# Fitting a minibinder against a helix and its neighbouring strands

A lone tyrosine is the only aromatic residue in this binding site, a patch of strands and an adjoining helix that mixes nonpolar side chains with charged ones. The target is an organic solvent tolerance-like N-terminal domain-containing protein from Alphaproteobacteria, possibly just one domain of it. All structures and binding outcomes here come from computational prediction, not measurement.

Target sequence: MTKVGGNITRRLAVLAGCALVVAPPALAHRSQTVLTTVLWNAATSILEVTHRFHNADAEAWLSQQRTGGGAETIDISIVRNQAQVMLYVEGHFALTDSGRAIALQPLGAEIEGEALLIYQECRLAQPPKALAINNQIFRDVFEGQTNLVNVRLAQRTRTLIFSGADGVKKAEGLL

Starting binder: MEVEIIVRIDPRGRVTFRVSGRMNEYEKKRLRRILRFLKAAAELAQGSDDPEQARDLLERAVAALEDFVEEVNA

Co-folded model of the target and the binder:
Amino acid sequence: MTKVGGNITRRLAVLAGCALVVAPPALAHRSQTVLTTVLWNAATSILEVTHRFHNADAEAWLSQQRTGGGAETIDISIVRNQAQVMLYVEGHFALTDSGRAIALQPLGAEIEGEALLIYQECRLAQPPKALAINNQIFRDVFEGQTNLVNVRLAQRTRTLIFSGADGVKKAEGLL
Amino acid sequence: MEVEIIVRIDPRGRVTFRVSGRMNEYEKKRLRRILRFLKAAAELAQGSDDPEQARDLLERAVAALEDFVEEVNA
Repeated sequence: MTKVGGNITRRLAVLAGCALVVAPPALAHRSQTVLTTVLWNAATSILEVTHRFHNADAEAWLSQQRTGGGAETIDISIVRNQAQVMLYVEGHFALTDSGRAIALQPLGAEIEGEALLIYQECRLAQPPKALAINNQIFRDVFEGQTNLVNVRLAQRTRTLIFSGADGVKKAEGLL
Repeated sequence: MEVEIIVRIDPRGRVTFRVSGRMNEYEKKRLRRILRFLKAAAELAQGSDDPEQARDLLERAVAALEDFVEEVNA
């Protein structure tokens, strides 16, 4: 498996650490996937959320918004463009804990190799107990979009997969 | 001793900062993200099709910075 920058390689390395092997290298090197990590940081009482996806997917979405996918070149390294993607992600990712919405606040974006990282967080008085997640990111853009959410609470990890017409999923069994 | 951050946004939306005080590596990383967020929000506000949304995003970036300063100095 060949990696370029910090995009698919980092996602696959995390999955391989869990003894998971993703599709063989014969697939297009740029899969239409968002990897989201939801991490409870007990030291700070912050629920940290990071979304990671390929720069080209973000650029494709921006192009559709501005030109319907026309000839305009979109450069995601321009921070104004990153802010637009931040707003889109905020509107397409939702968390609840025990039926109450978690108000994730954007905390910026950065480029790492060929990937865009979008950061969000929410301070909570106690660790979340019953997370429910809806990840719609880029599922309105790419028919084959598959989104992975890794939920990490304490020493336990749960992976949720969103594709097709999937809606809300619960991260059960985490505590 | 105390962390202070002075922010200036000029009429063109350029954001400049002066930062003093000491922070650990986690705090420095968070501050860097917040300052980049503030810059991105300020630039969006200069040309957004939805200026109310862009202003709201900028206000949230400022609030995140203010909360950060309060937390590191607590």

The 74-residue minibinder meets the target with two helices. The first runs from Y26, beside target T44 and E48, through F37, which lies on target M86, P106, L107 and G108, to E43 and L44 on the target's helix. The second adds Q53 and L57 against target L87, and salt bridges from R60 and E71 to target E90 and R123. Each round mutates the incumbent, the best binder so far, and is judged against it.

## Along the first helix

Are E43N and L44D together favourable for binding? No, the prediction is strongly unfavourable. In the starting binder, E43 rests on target V79 and R80, and L44 on target R80, A83 and Q84. The variant cannot be placed reliably on the target. Swapping leucine for a short, charged side chain plausibly spoils the packing, but the pair shares the blame.

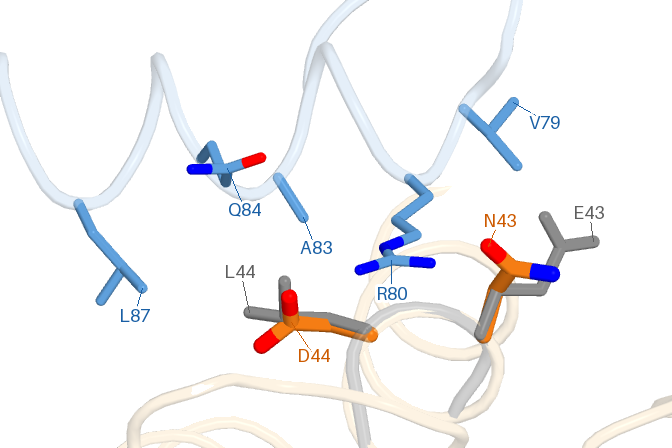
Binder mutations L44D and E43N by target V79, R80, A83, Q84 and L87, with old side chains gray, new ones orange and target residues blue. Each close-up shows one of several predicted models, with close polar atoms joined by dashes; a bond that most other predictions lack is treated as absent in the text.

Should R33I be considered a downgrade? No, it is a predicted upgrade. The arginine packs only against target Y119. As the binder shifts, isoleucine keeps that contact and adds target L107 and G108, and binder E4 meets target K3. A branched hydrocarbon probably suits this nonpolar strand surface better than a flexible, charged chain. R33I joins the incumbent.

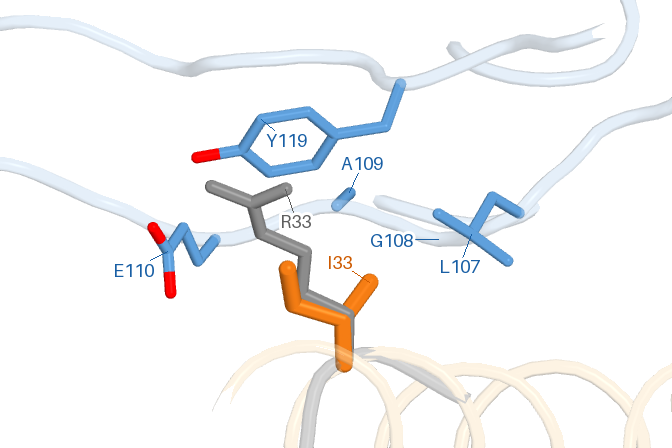
R33I beside target L107, G108, A109, E110 and Y119.

## The periphery and the helix-to-helix contact

What does E66K do to target engagement? Probably nothing, according to the prediction. Neither side chain at this second-helix position touches the target consistently, which may be why reversing the charge is tolerated. The pose moves and binder E4 leaves target K3 at no evident cost. The incumbent stays.

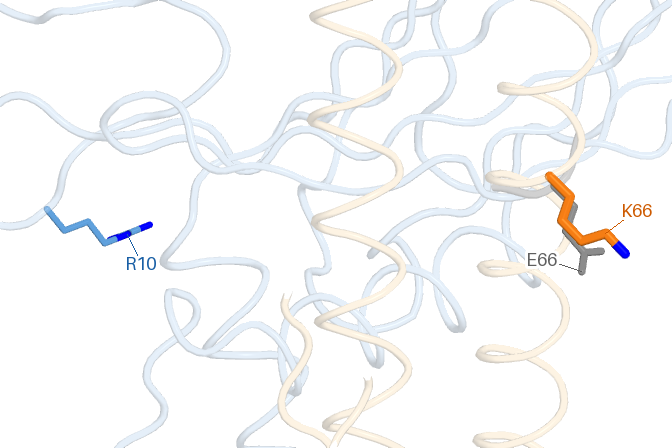
E66K with target R10.

Would binding suffer with A40I? Yes, it is predicted to suffer badly. The first-helix alanine sits against target V79, while isoleucine also reaches target A83, M86 and A109. The binder shifts and gains contacts elsewhere, but its I33 loses target G108 and its E4 loses target K3. The extra bulk likely wedges the helix out of its seat, so more contact need not mean a better fit.

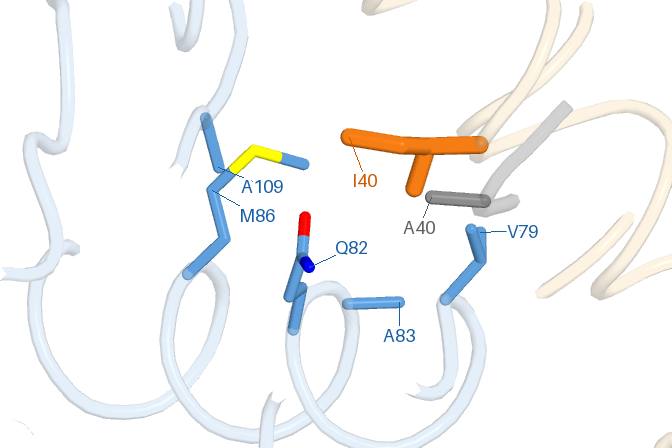
A40I among target V79, Q82, A83, M86 and A109.

Does the binder hold on any differently with E2R? Yes, its modelled hold weakens. The loop glutamate only grazes target K3, and arginine finds no lasting partner. In the shifted pose, binder E4 also leaves that lysine, while binder Y26 gains a hydrogen bond to target N41. A positive charge near a lysine may be unwelcome, though the evidence is thin.

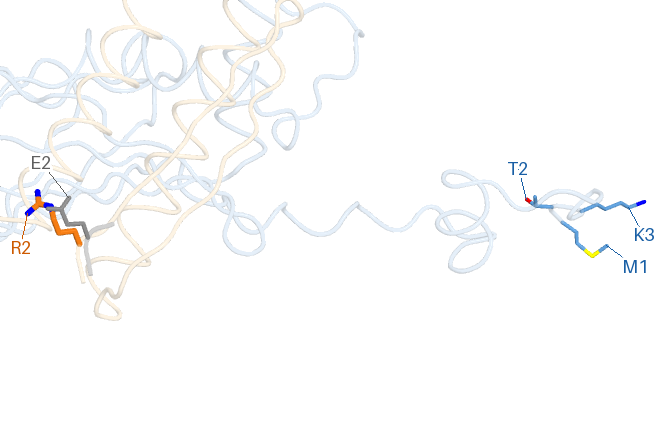
E2R near target M1, T2 and K3.

Is the pair V69Q and E70W a favourable change? No, it is computed to be unfavourable. Neither second-helix position has a stable target contact before or after. The pose moves and binder E4 parts from target K3, but that also happens harmlessly with E66K, so the contacts leave this loss unexplained.

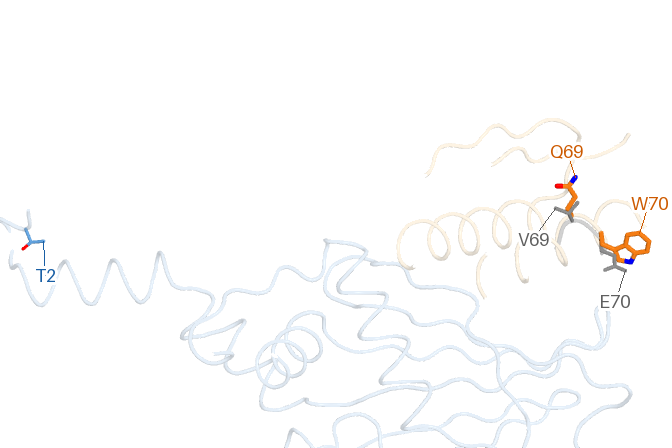
V69Q and E70W with target T2.

Is Q53I with V69N a step down from the incumbent? Yes, a steep one in the prediction. Isoleucine packs against target L87 just as glutamine does, and position 69 stays off the target. Both polar replacements of V69 appear in losing variants, so the valine may support the binder's own fold, although neither is tested alone.

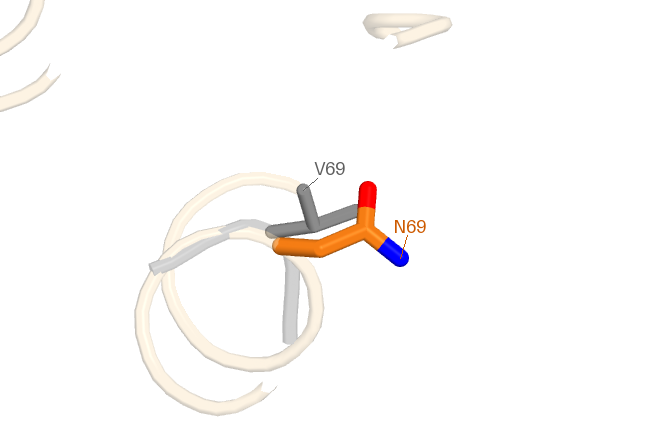
V69N, with no target residue close enough to draw.

How does A40L affect engagement? It is expected to be much weaker. Leucine adds target A83 to the alanine's contact with target V79. The binder shifts, its Y26 bonds to target N41, and its I33 again loses target G108. Leucine is better suited to helices than isoleucine yet also fails, which points to size as the problem.

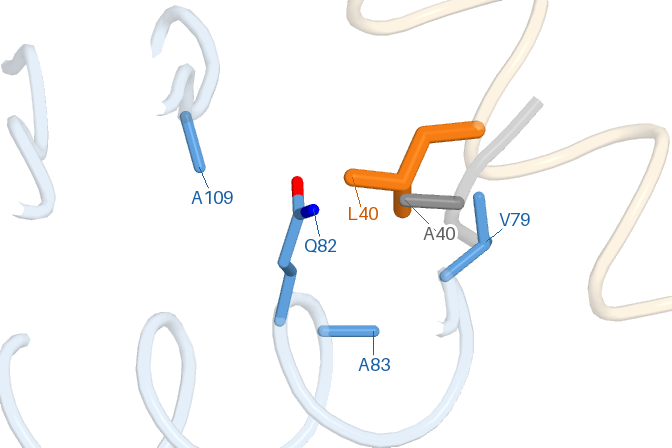
A40L against target V79, Q82, A83 and A109.

Would E43D and V62F hurt binding? No, predicted binding holds steady. The shorter aspartate keeps target R80 but gives up target V79, and position 62 stays clear of the interface. The pose shifts and binder E4 releases target K3. Full reach at position 43 seems dispensable here, with the acidic group retained. Neither mutation is kept.

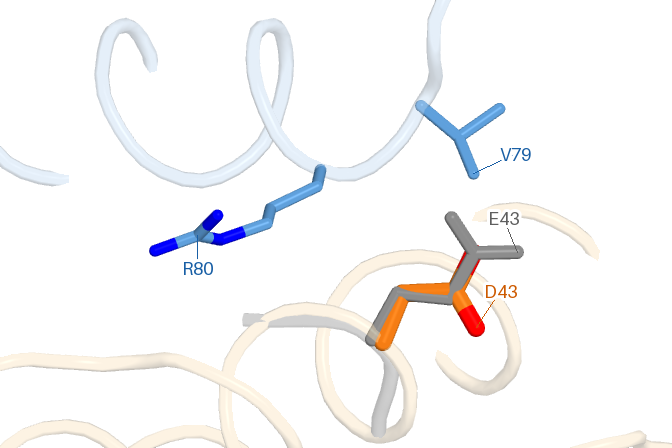
E43D beside target V79 and R80.

Do I9E and A40E change the binder's grip? Yes, it loosens sharply in the model. Where alanine touches target V79, glutamate also reaches target M86 and A109, hydrogen bonding to the latter's backbone. Once more the pose shifts and binder I33 loses target G108, consistent with crowding. Position 9 makes no steady target contact, but a charge on that strand could separately disturb the binder's fold.

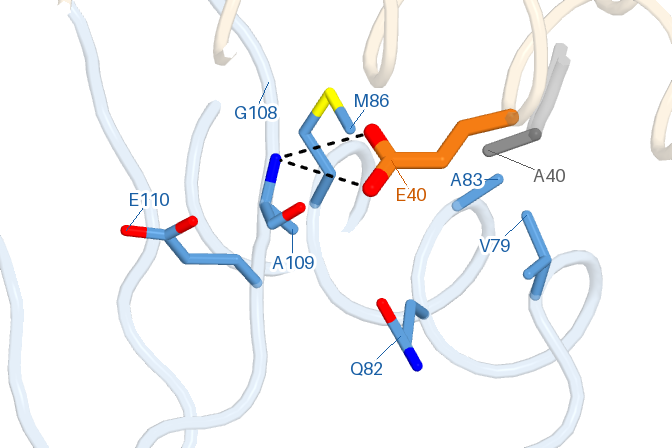
A40E among target V79, Q82, A83, M86, G108, A109 and E110.

## The nonpolar centre and its rim

Are I5V and L57F favourable together? Yes, the prediction favours them. Leucine 57 touches only target L87, whereas phenylalanine spreads across target A83, M86, L87 and P106 in an adjusted pose. The strand mutation I5V loses a faint contact with target K3, which binder E4 also leaves. The ring covering nonpolar surface is the likelier source of the gain, though it is not isolated. Both mutations enter the incumbent.

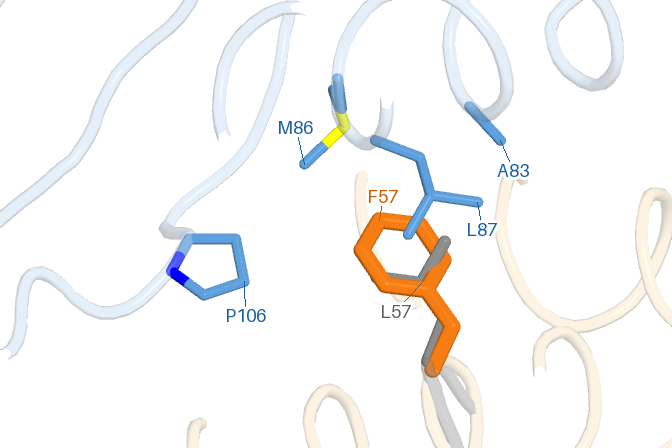
L57F against target A83, M86, L87 and P106.

Does Y26W with E43G count as a downgrade? Yes, a large predicted one. Tryptophan keeps the packing on target T44 but loses the tyrosine's hydrogen bond to target E48. Glycine gives up target V79 and only brushes target R80, and the pose shifts. The missing hydroxyl could matter, as could glycine's tendency to destabilize a helix.

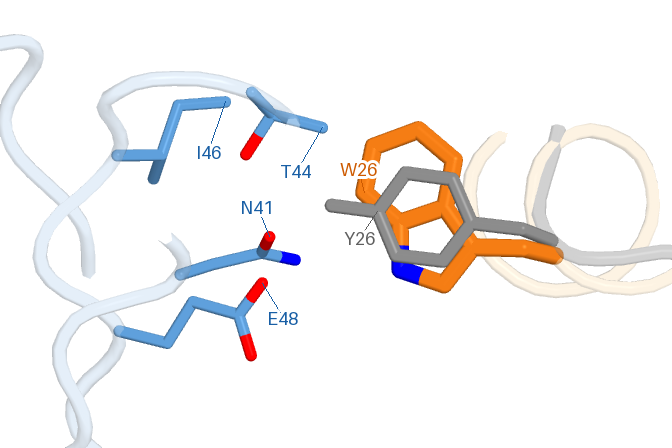
Y26W near target N41, T44, I46 and E48.

What follows from combining I33K and A40S? Probably weaker engagement, the model says. Lysine keeps target L107 and Y119 but loses target G108, while serine matches the alanine's contacts with target V79 and A83. Binder R32 also loses its salt bridge to target E110, and binder R30 ends up near the like-charged target R123. Returning a charge to position 33 is the more likely culprit.

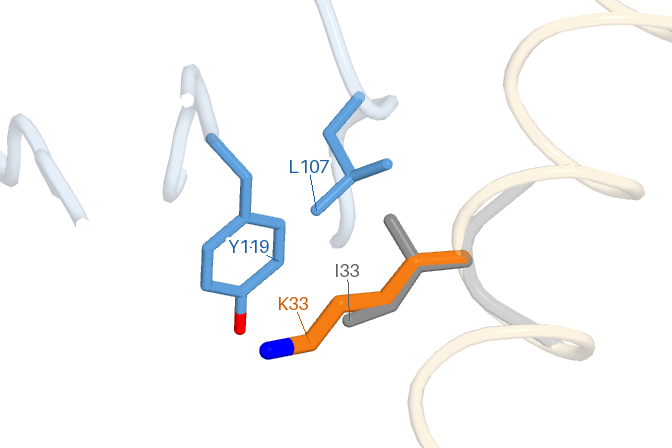
I33K beside target L107 and Y119.

Would binding suffer with I33E and F57L? Yes, severely by prediction. These mutations replace the isoleucine on target L107, G108 and Y119 and the ring on target A83, M86, L87 and P106, and no dependable pose emerges. Earlier designs dock with leucine at 57, so suspicion falls more on the acid, placed on nonpolar surface near target E110.

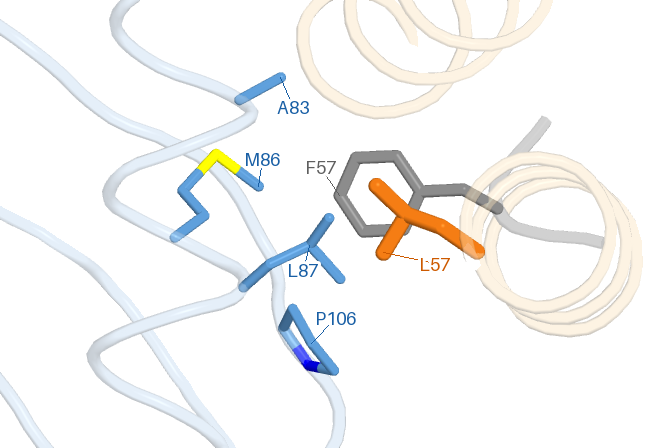
F57L with target A83, M86, L87 and P106.

## Where the target's helix meets its strands

With R36N and A40S, does the binder hold on differently? Yes, it is predicted to hold on better. Asparagine makes the same hydrogen bonds as the arginine, to target Q82 and the backbone of target A109, and serine keeps the alanine's packing on target V79 and A83. Unchanged partners do not explain the gain, though a shorter side chain at 36 may sacrifice less flexibility to form those bonds. Both mutations are carried forward.

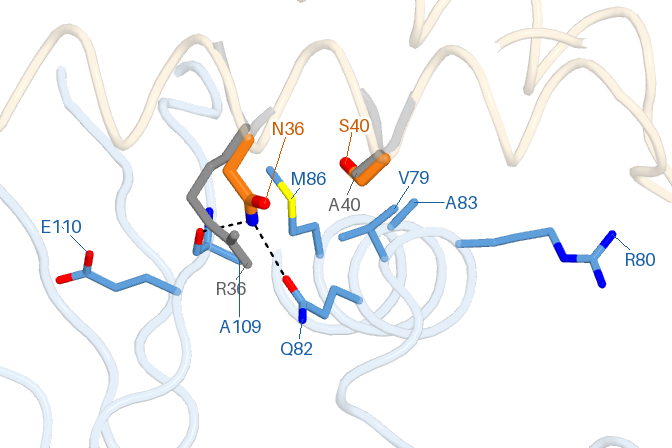
R36N and A40S among target V79, R80, Q82, A83, M86, A109 and E110.

Is N36L a favourable change? No, the computed effect is unfavourable. Leucine is close to asparagine in size, but its side chain cannot hydrogen bond. The links to target Q82 and the A109 backbone vanish, leaving only glancing contact with target A109 and E110. This lone mutation suggests that the position needs polar chemistry.

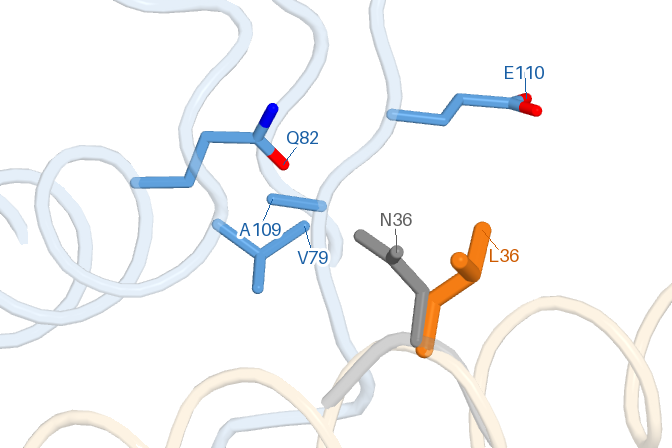
N36L near target V79, Q82, A109 and E110.

## Across the target's strands

Are I34V and E71K a step backward? No, essentially a lateral move in the prediction. Valine still packs on target L107. Lysine turns the salt bridge with target R123 into a meeting of like charges, and binder Y26 slips off target T44. That bridge may contribute little, perhaps because water screens it, unless the valine offsets its loss. The incumbent stands.

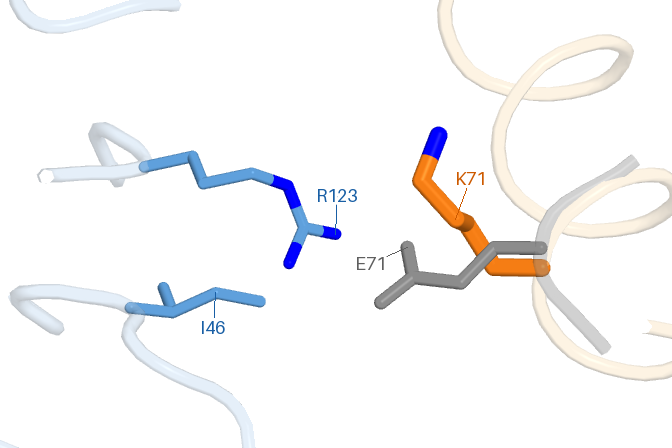
E71K beside target I46 and R123.

What do I33R and N36G mean for engagement? It is expected to be far weaker. Arginine retreats to target Y119 alone, abandoning target L107 and G108, while glycine loses the hydrogen bonds to target Q82 and A109. The pose shifts. Their shares cannot be separated, but both losses agree with the single mutations at these positions.

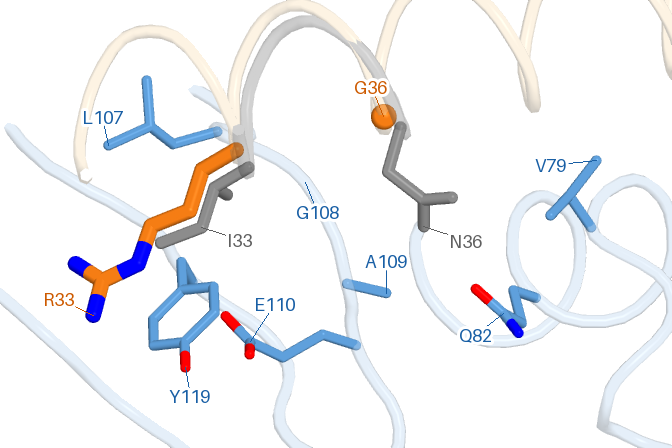
I33R and N36G among target V79, Q82, L107, G108, A109, E110 and Y119.

## The whole interface

The best design overall carries I5V, R33I, R36N, A40S and L57F. It is predicted to bind far better than the starting binder, with a confidently modelled interface.

Final binder: MEVEVIVRIDPRGRVTFRVSGRMNEYEKKRLRIILNFLKSAAELAQGSDDPEQARDFLERAVAALEDFVEEVNA

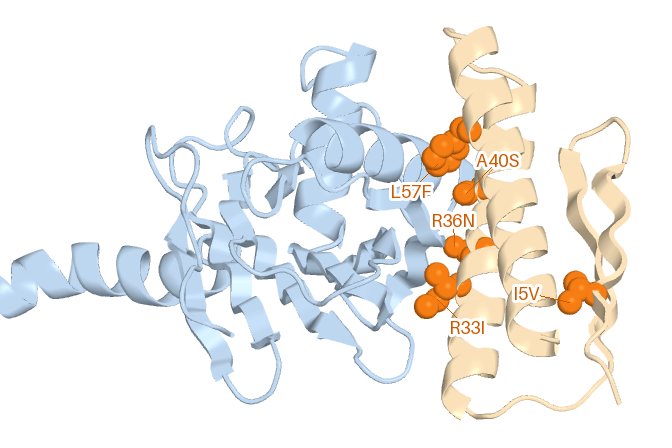
The final complex, with the target pale blue, the binder pale orange and side chains that differ from the start as orange spheres.

The predictions favour a nonpolar centre: isoleucine at binder position 33 on target L107, G108 and Y119, and probably phenylalanine at 57 on target A83, M86 and L87. Between them, binder F37 packs on target M86, P106, L107 and G108, though no round tests it. Position 36 does best with a compact hydrogen-bonding side chain for target Q82 and the A109 backbone. Position 40 should stay small, alanine or serine, against target V79 and A83.

Paired mutations give weaker support for keeping the binder's Y26, V69, L44 and an acid at 43. Its R30, R32 and R60 form salt bridges with target E121, E110 and E90, but are never mutated, and the bridge from its E71 appears expendable. Above all, the predictions argue against bulk at 40, charge at 33, and side chains at 36 that cannot hydrogen bond.